A glycine sits within one of the helices at this site, leaving a low spot beside the long side chains of a glutamate and an arginine. The site belongs to a four helix bundle protein from Salmondvirus, and the binder is a nanobody.

Target sequence (possibly one domain of the protein): MNKLRTQAQARKLWLDFIAFKLELDRVKRPNAAITEMSDKICAMYRAISSEKYKTALKLGEEVLAVSIQYKARYEKDALQFLKLCNLAGEVVRGLKK

Starting nanobody: QVQLQESGGGLVQPGGSLRLSCAASGRIDDILGMSWFRQAPGKEREFVAVAFSGSGRTFYADSVQGRFTVSRDDAKNTVYLQMNSLKPEDTAVYYCAILLYLRGGRLDFYWGQGTQVTVSA

Structure prediction before any mutation:
């Protein structure tokens, strides 16, 4: 596993996902699944920063499980959500190595 | 390119059981998970279950939790779905789907052709 790259990608995911969630809150479209994903992404980043990589892998897979069950409610937001899911997949792939 | 071969569908009475299989072959570079989706007539395709390759953990849709079990045989790149306590609401085409991380940073599914499951008295 490339620790520095995976940590940087997880930090980017965390910050970008917070921005995405805040935008949904701003336009009065809060979503429990998005909140759950945001919480798990934060926990995953903290686990990576503490070098708890098995814990981080489990949390990353939980993020992916929520994402594949989540249906895009807002067609115009589907592209941004997809980009965040792609980045989450990249972090999980890095953690498996 | 990946090829998926699904089998095990059929007609069963309510309360019955079926076991679906899906074998993956071809160029399988980095599988993150193997999963099942289903699509009933007139409805959107929905998630059923996933088994992740990293931790081996499994996740289920609420509607099938406790009744369905997904499992993997990593040596054969095969995923199974054991379906117990079947209900008419489970009637659908069931799709095997492999979650791949593609070159260029794209997370995507590679889909099978589907197998029909019909639960009817």
């Amino acid at each position: 596993m490339n620790k520095l790259r995976t940590q940087a990608q997880a930090r980017k995911l965390w910050l970008d996902f917070i921005a995405f969630k805040l935008e949904l809150d701003r336009v009065k479209r809060p979503n429990a699944a998005i909140t759950e994903m945001s919480d798990k992404i934060c926990a995953m980043y903290r686990a990576i920063s503490s070098e708890k990589y098995k814990t981080a892998l489990k949390l990353g897979e939980e993020v992916l499980a929520v994402s594949i069950q989540y249906k895009a409610r807002y067609e115009k937001d589907a592209l941004q959500f997809l980009k965040l899911c792609n980045l989450a997949g990249e972090v999980v792939r890095g953690l498996k190595k | 390119q990946v090829q998926l071969q699904e089998s095990g569908g059929g007609l069963v009475q309510p309360g019955g059981s079926l076991r679906l299989s899906c074998a993956a072959s071809g160029r399988i570079d980095d599988i993150l998970g193997m999963s099942w989706f289903r699509q009933a007539p007139g409805k959107e395709r929905e998630f059923v279950a996933v088994a992740f390759s990293g931790s081996g953990r499994t996740f289920y849709a609420d509607s099938v939790q406790g009744r369905f079990t997904v499992s993997r045989d990593d040596a054969k790149n095969t995923v199974y779905l054991q379906m117990n306590s079947l209900k008419p609401e489970d009637t659908a085409v069931y799709y095997c789907a492999i979650l791949l991380y593609l070159r260029g940073g794209r997370l995507d599914f590679y889909w099978g052709q589907g197998t029909q499951v019909t639960v009817s008295a």

All structures here are modeled, and every verdict on binding is a prediction drawn from those models, not a measurement. Numbering runs sequentially along each chain and follows no antibody scheme.

At the start, the nanobody's CDR1 meets target R93 and K96, CDR2 lies along target E61 to I68, and CDR3 covers target N86, the glycine G89, E90 and R93. Each variant is made from, and compared with, the best design so far, called the parent.

Q: What does L99M do in CDR3?

A: The variant is a far poorer predicted binder, and the parent stays. L99 has no steady target contact, yet with methionine the model finds no reliable docking. The contacts do not explain this, though the branched leucine may support the loop's shape.

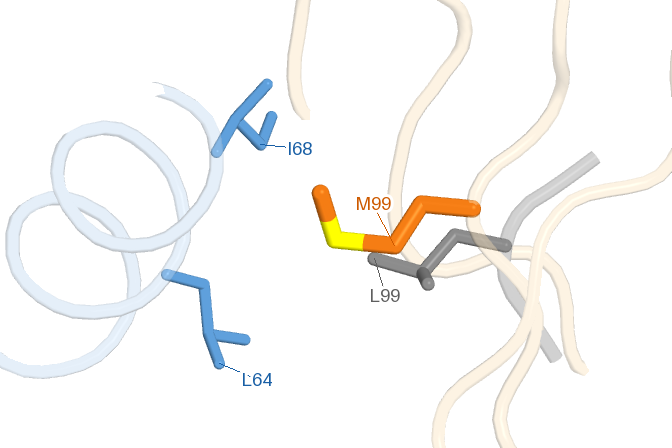
L99M is shown near target L64 and I68, with the old side chain gray, the new one orange and target residues blue. These views use one predicted model apiece and draw its polar contacts as dashes; the text follows the consensus of the predictions, so the two can differ.

Q: How does Y101L+G105A fare in CDR3?

A: It is a better predicted binder and becomes the parent. L101 rests against target G89, E90 and R93 as the tyrosine did, without the hydrogen bond to E90. G105 only grazed target N86, whereas A105 packs against E90. Binder L107 also shifts its packing from target G89 to C85. A closer nonpolar fit may outweigh the lost bond, but neither mutation can be credited alone.

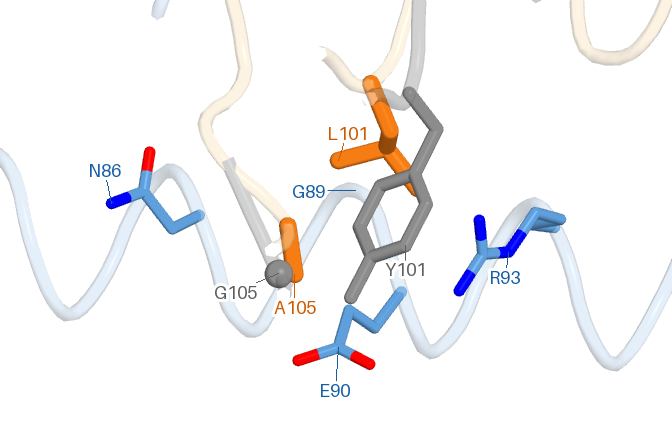
Y101L+G105A is shown with target N86, G89, E90 and R93.

Q: What happens with F109L, further along CDR3?

A: This gives a poorer predicted binder and is dropped. Both side chains lie against target I68, so the partner is unchanged. The smaller leucine probably covers that isoleucine less fully than the ring does.

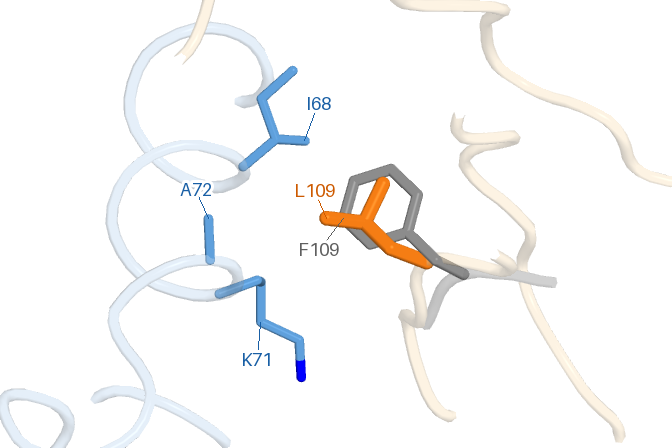
F109L is shown beside target I68, K71 and A72.

Q: What comes of L32Y+R106H, in CDR1 and CDR3?

A: The result is a far poorer predicted binder. In the parent, L32 nestles against target G89 and R93, while R106 just brushes target N86. The variant has no dependable bound arrangement. Tyrosine may fit badly in the leucine's place, but histidine could also contribute.

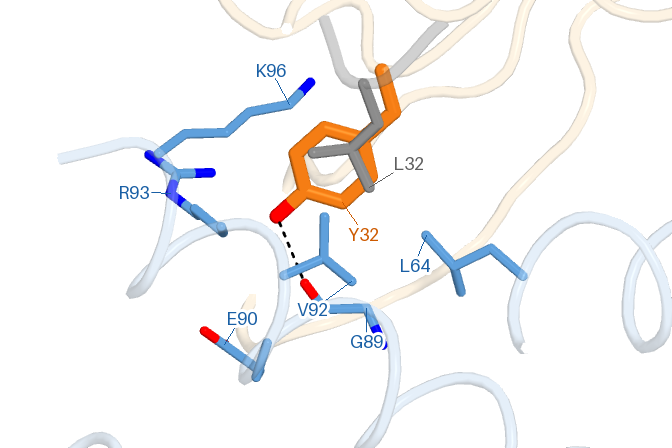
L32Y is shown among target L64, G89, V92, R93 and K96.

Q: How does F59W+L101R, in CDR2 and CDR3, compare?

A: It is a much poorer predicted binder than the parent. F59 lay over target E62 and A65, and L101 over target G89, E90 and R93, but the variant cannot be placed with confidence. Tryptophan adds bulk, and arginine brings positive charge near target R93. Either could be responsible.

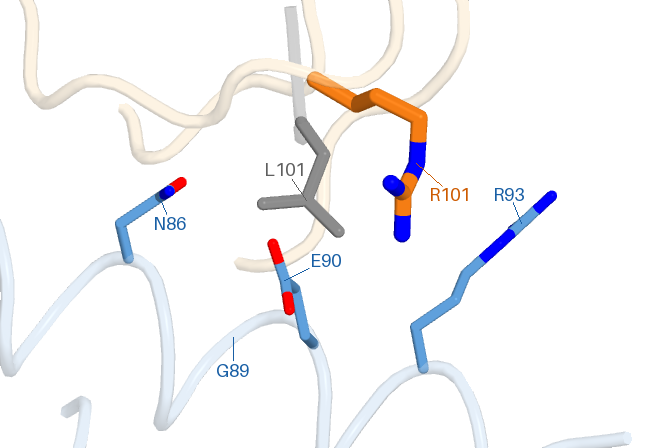
L101R is shown with target N86, G89, E90 and R93.

Q: What does L32W do by itself?

A: It makes a far poorer predicted binder. The leucine's packing against target G89 and R93 gives way to an uncertain docking. This single mutation shows that position 32 is sensitive, plausibly because the shallow space over the glycine suits leucine's shape.

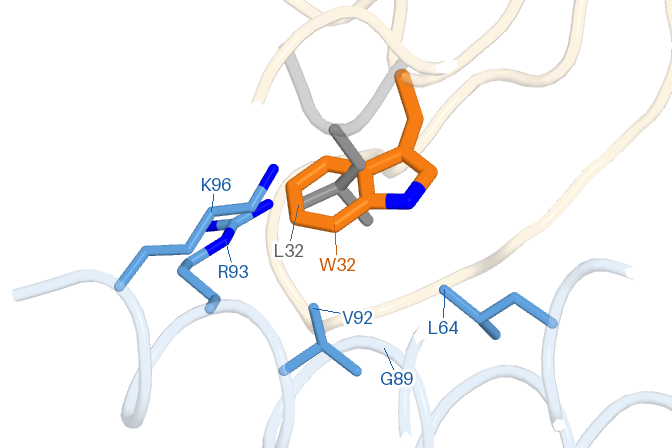
L32W is shown among target L64, G89, V92, R93 and K96.

Q: What about I31V, next door in CDR1?

A: The variant is a comparable predicted binder, and the parent is kept. Both residues hydrogen-bond to target K96 through the backbone, which likely explains why trimming the side chain matters little.

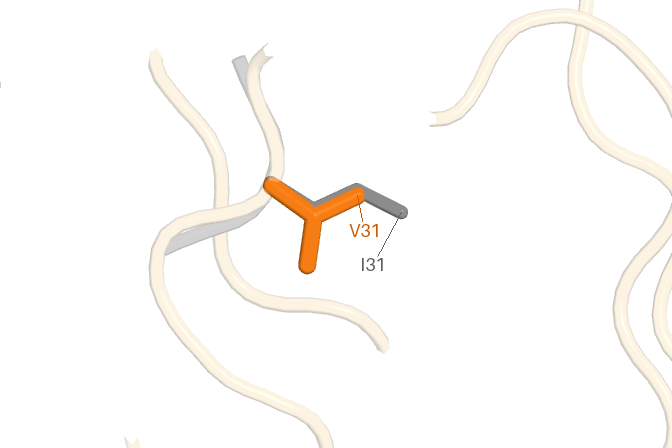
I31V is shown with no target residue close enough to be drawn.

Q: What follows from F59N in CDR2?

A: It is neither a better nor a poorer predicted binder and is not carried forward. Asparagine keeps the contact with target A65 and loses that with E62, while binder R57 gains packing against target E61. The aromatic ring appears dispensable here.

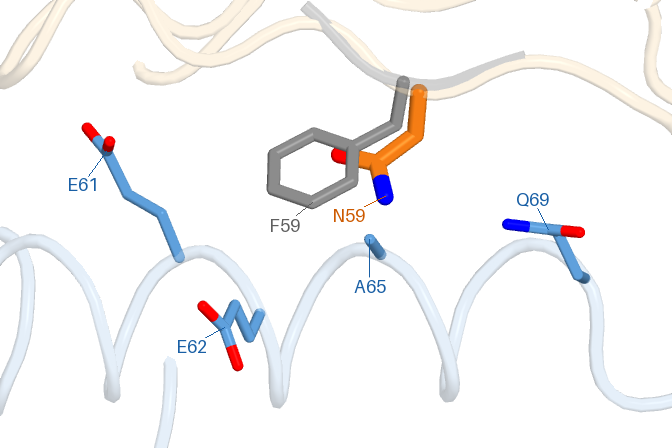
F59N is shown with target E61, E62, A65 and Q69.

Q: How does L32V+L107S, in CDR1 and CDR3, turn out?

A: The pair yields a far poorer predicted binder. L32 covered target G89 and R93, while L107 packed against target C85 and made a backbone hydrogen bond to N86. With both shortened, no convincing complex emerges. Lost nonpolar surface is a likely cause, though the effects cannot be separated.

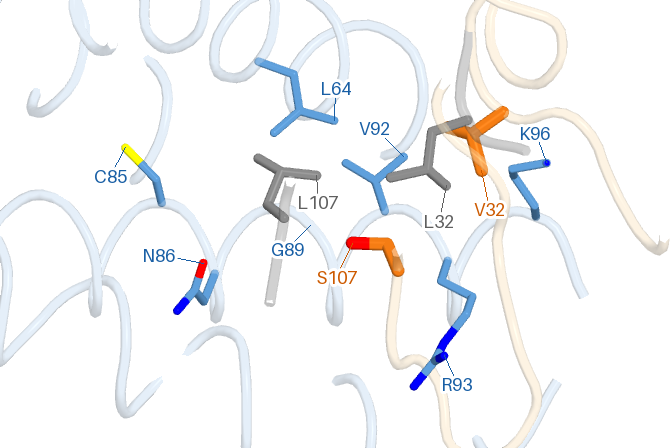
L32V+L107S, laid onto the parent's pose, is shown with target C85, N86, G89 and R93.

Q: What is the effect of F109Y in CDR3?

A: The variant is a poorer predicted binder. Tyrosine only skims target I68, and binder V50 and L99, which pack against I68 in the parent, lose that contact. Framework F37 reaches I68 instead, and framework E44 forms a salt bridge with target K71. Since leucine also falls short, position 109 seems to favor a ring without a polar tip.

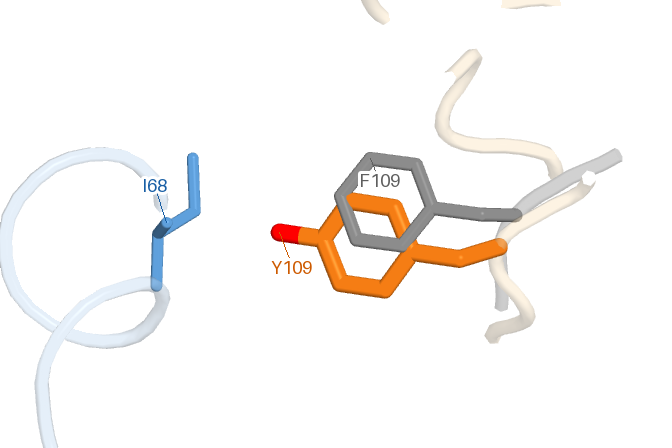
F109Y is shown beside target I68.

Q: Where does L32F+L107E lead?

A: It leads to a far poorer predicted binder, with no trustworthy pose. One mutation puts a ring where leucine met target G89 and R93, and the other puts a charge where leucine met target C85. Both are plausible misfits, and neither is isolated.

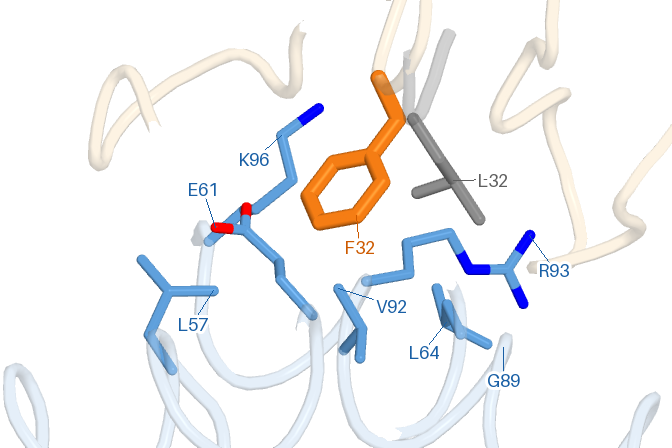
L32F+L107E, laid onto the parent's pose, is shown at position 32 with target L64, G89, V92, R93 and K96.

Q: What does L107P do alone?

A: This is a much poorer predicted binder, and its placement is unresolved. Leucine supplied packing against target C85 and a backbone hydrogen bond to N86. Proline is shorter, restricts the backbone and lacks an amide hydrogen, so it may disturb both.

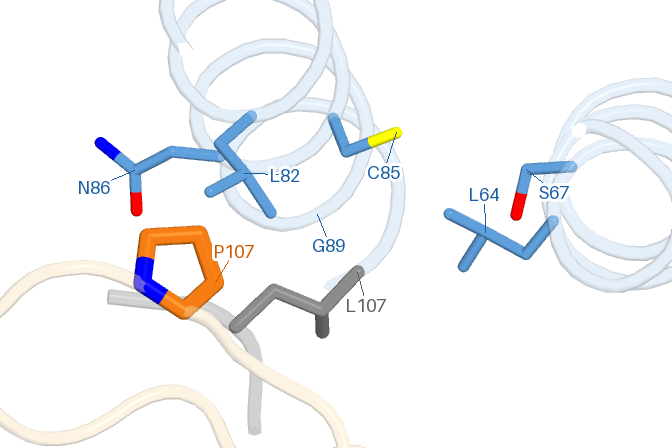
L107P is shown near target L82, C85, N86 and G89.

Q: How does R57S fare in CDR2?

A: The variant is a better predicted binder and takes over as parent. Arginine lay against target K58 and E62, forming a salt bridge with E62, whereas serine hydrogen-bonds to target E61. Elsewhere, binder F59 gains contact with target E61, F37 replaces V50 and L99 against target I68, and E44 pairs with target K71.

The framework contacts also appear with F109Y, so they do not ensure a gain. A short polar residue may let CDR2 settle around E61 while removing positive charge beside target K58.

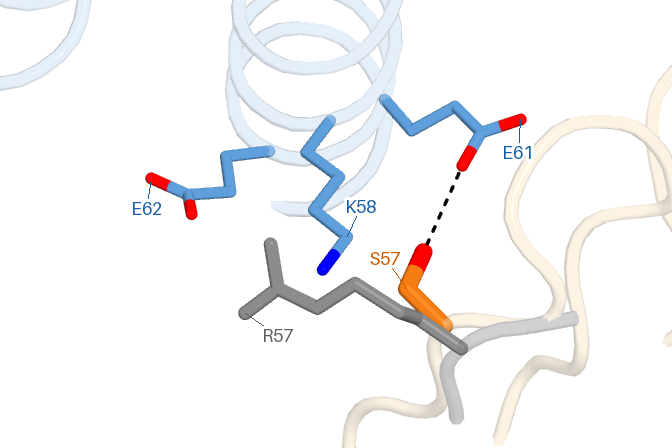
R57S is shown with target K58, E61 and E62.

Q: What happens with G56S+S57T in the same loop?

A: A far poorer predicted binder results. G56 lightly touched target E61, while S56 has no stable contact. T57 keeps the hydrogen bond to E61 and adds packing. Backbone bonding to target K96 moves from binder I31 to L32 and S53, and the F37 and E44 contacts disappear. The loop may need glycine's flexibility or serine's small size, but the pair cannot tell us which.

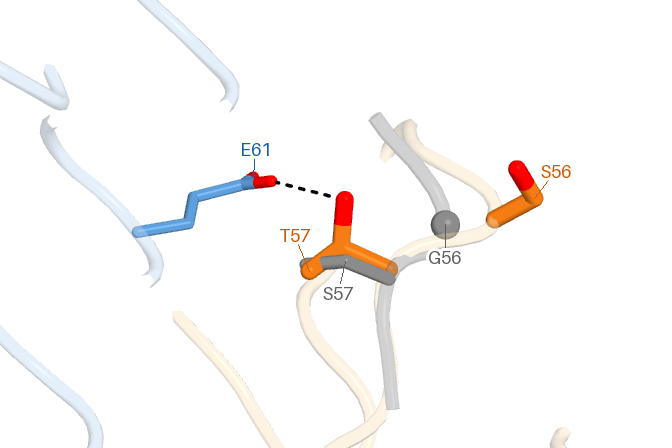
G56S+S57T is shown beside target E61.

Q: What does S53T do in CDR2?

A: It is a better predicted binder and becomes the parent. Serine and threonine both hydrogen-bond to target K96, so the contacts offer no explanation. The added methyl group may steady the loop.

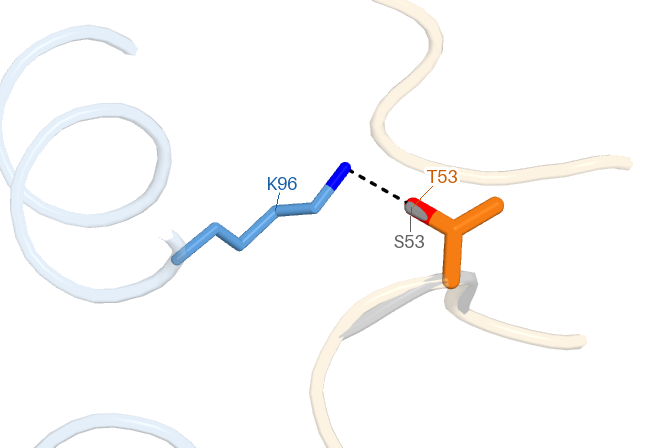
S53T is shown beside target K96.

Q: How does S55A, also in CDR2, compare?

A: It is about as good a predicted binder as the parent, which stays. Alanine loses the side-chain hydrogen bond to target E61 but keeps the backbone bond and the packing against target L57 and K58. Binder S57 adds packing and a backbone bond to E61, perhaps compensating.

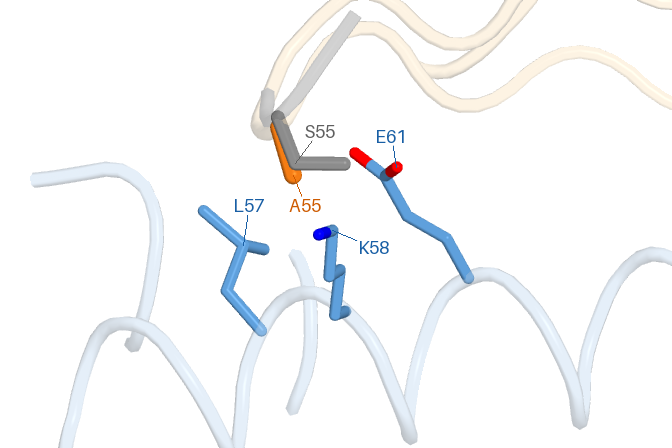
S55A is shown with target L57, K58 and E61.

The best design carries S53T+R57S+Y101L+G105A. It is a far better predicted binder than the start, with a confidently modeled interface.

Final nanobody: QVQLQESGGGLVQPGGSLRLSCAASGRIDDILGMSWFRQAPGKEREFVAVAFTGSGSTFYADSVQGRFTVSRDDAKNTVYLQMNSLKPEDTAVYYCAILLLLRGARLDFYWGQGTQVTVSA

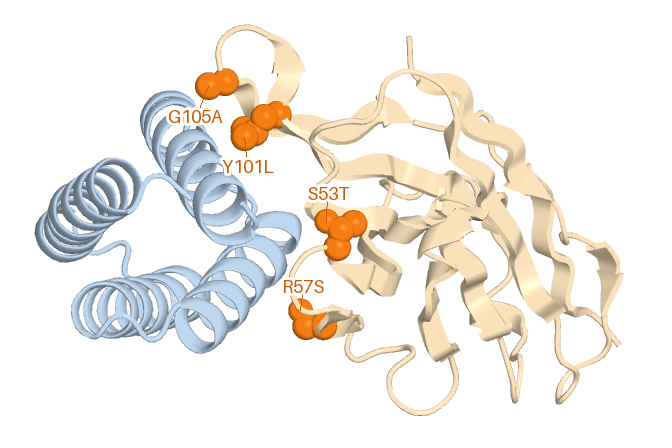
The final complex is shown with the target pale blue, the binder pale orange and the side chains that differ from the start as orange spheres.

For this target, the predictions favor a snug nonpolar cover over C85, G89, E90 and R93, supplied by binder L32, L107, and L101 together with A105. At target I68 they favor phenylalanine at binder position 109, accompanied by framework F37 and F47. Leucine is also preferred to methionine at binder position 99.

Around target E61, they favor a compact CDR2 with backbone hydrogen bonds from G54 and S55, glycine retained at 56 and serine at 57. Target K96 is best met by binder T53 and the backbone of position 31. Binder D30 and E44 form salt bridges with target R93 and K71, although neither is tested by mutation.

Binder positions 31, 55 and 59 tolerate the smaller residues tried. The predictions argue against tryptophan at 32, proline at 107, leucine or tyrosine at 109, and arginine at 57 despite its salt bridge. Other replacements at 32 and 107, and arginine at 101, deserve caution, though they are tested only in pairs.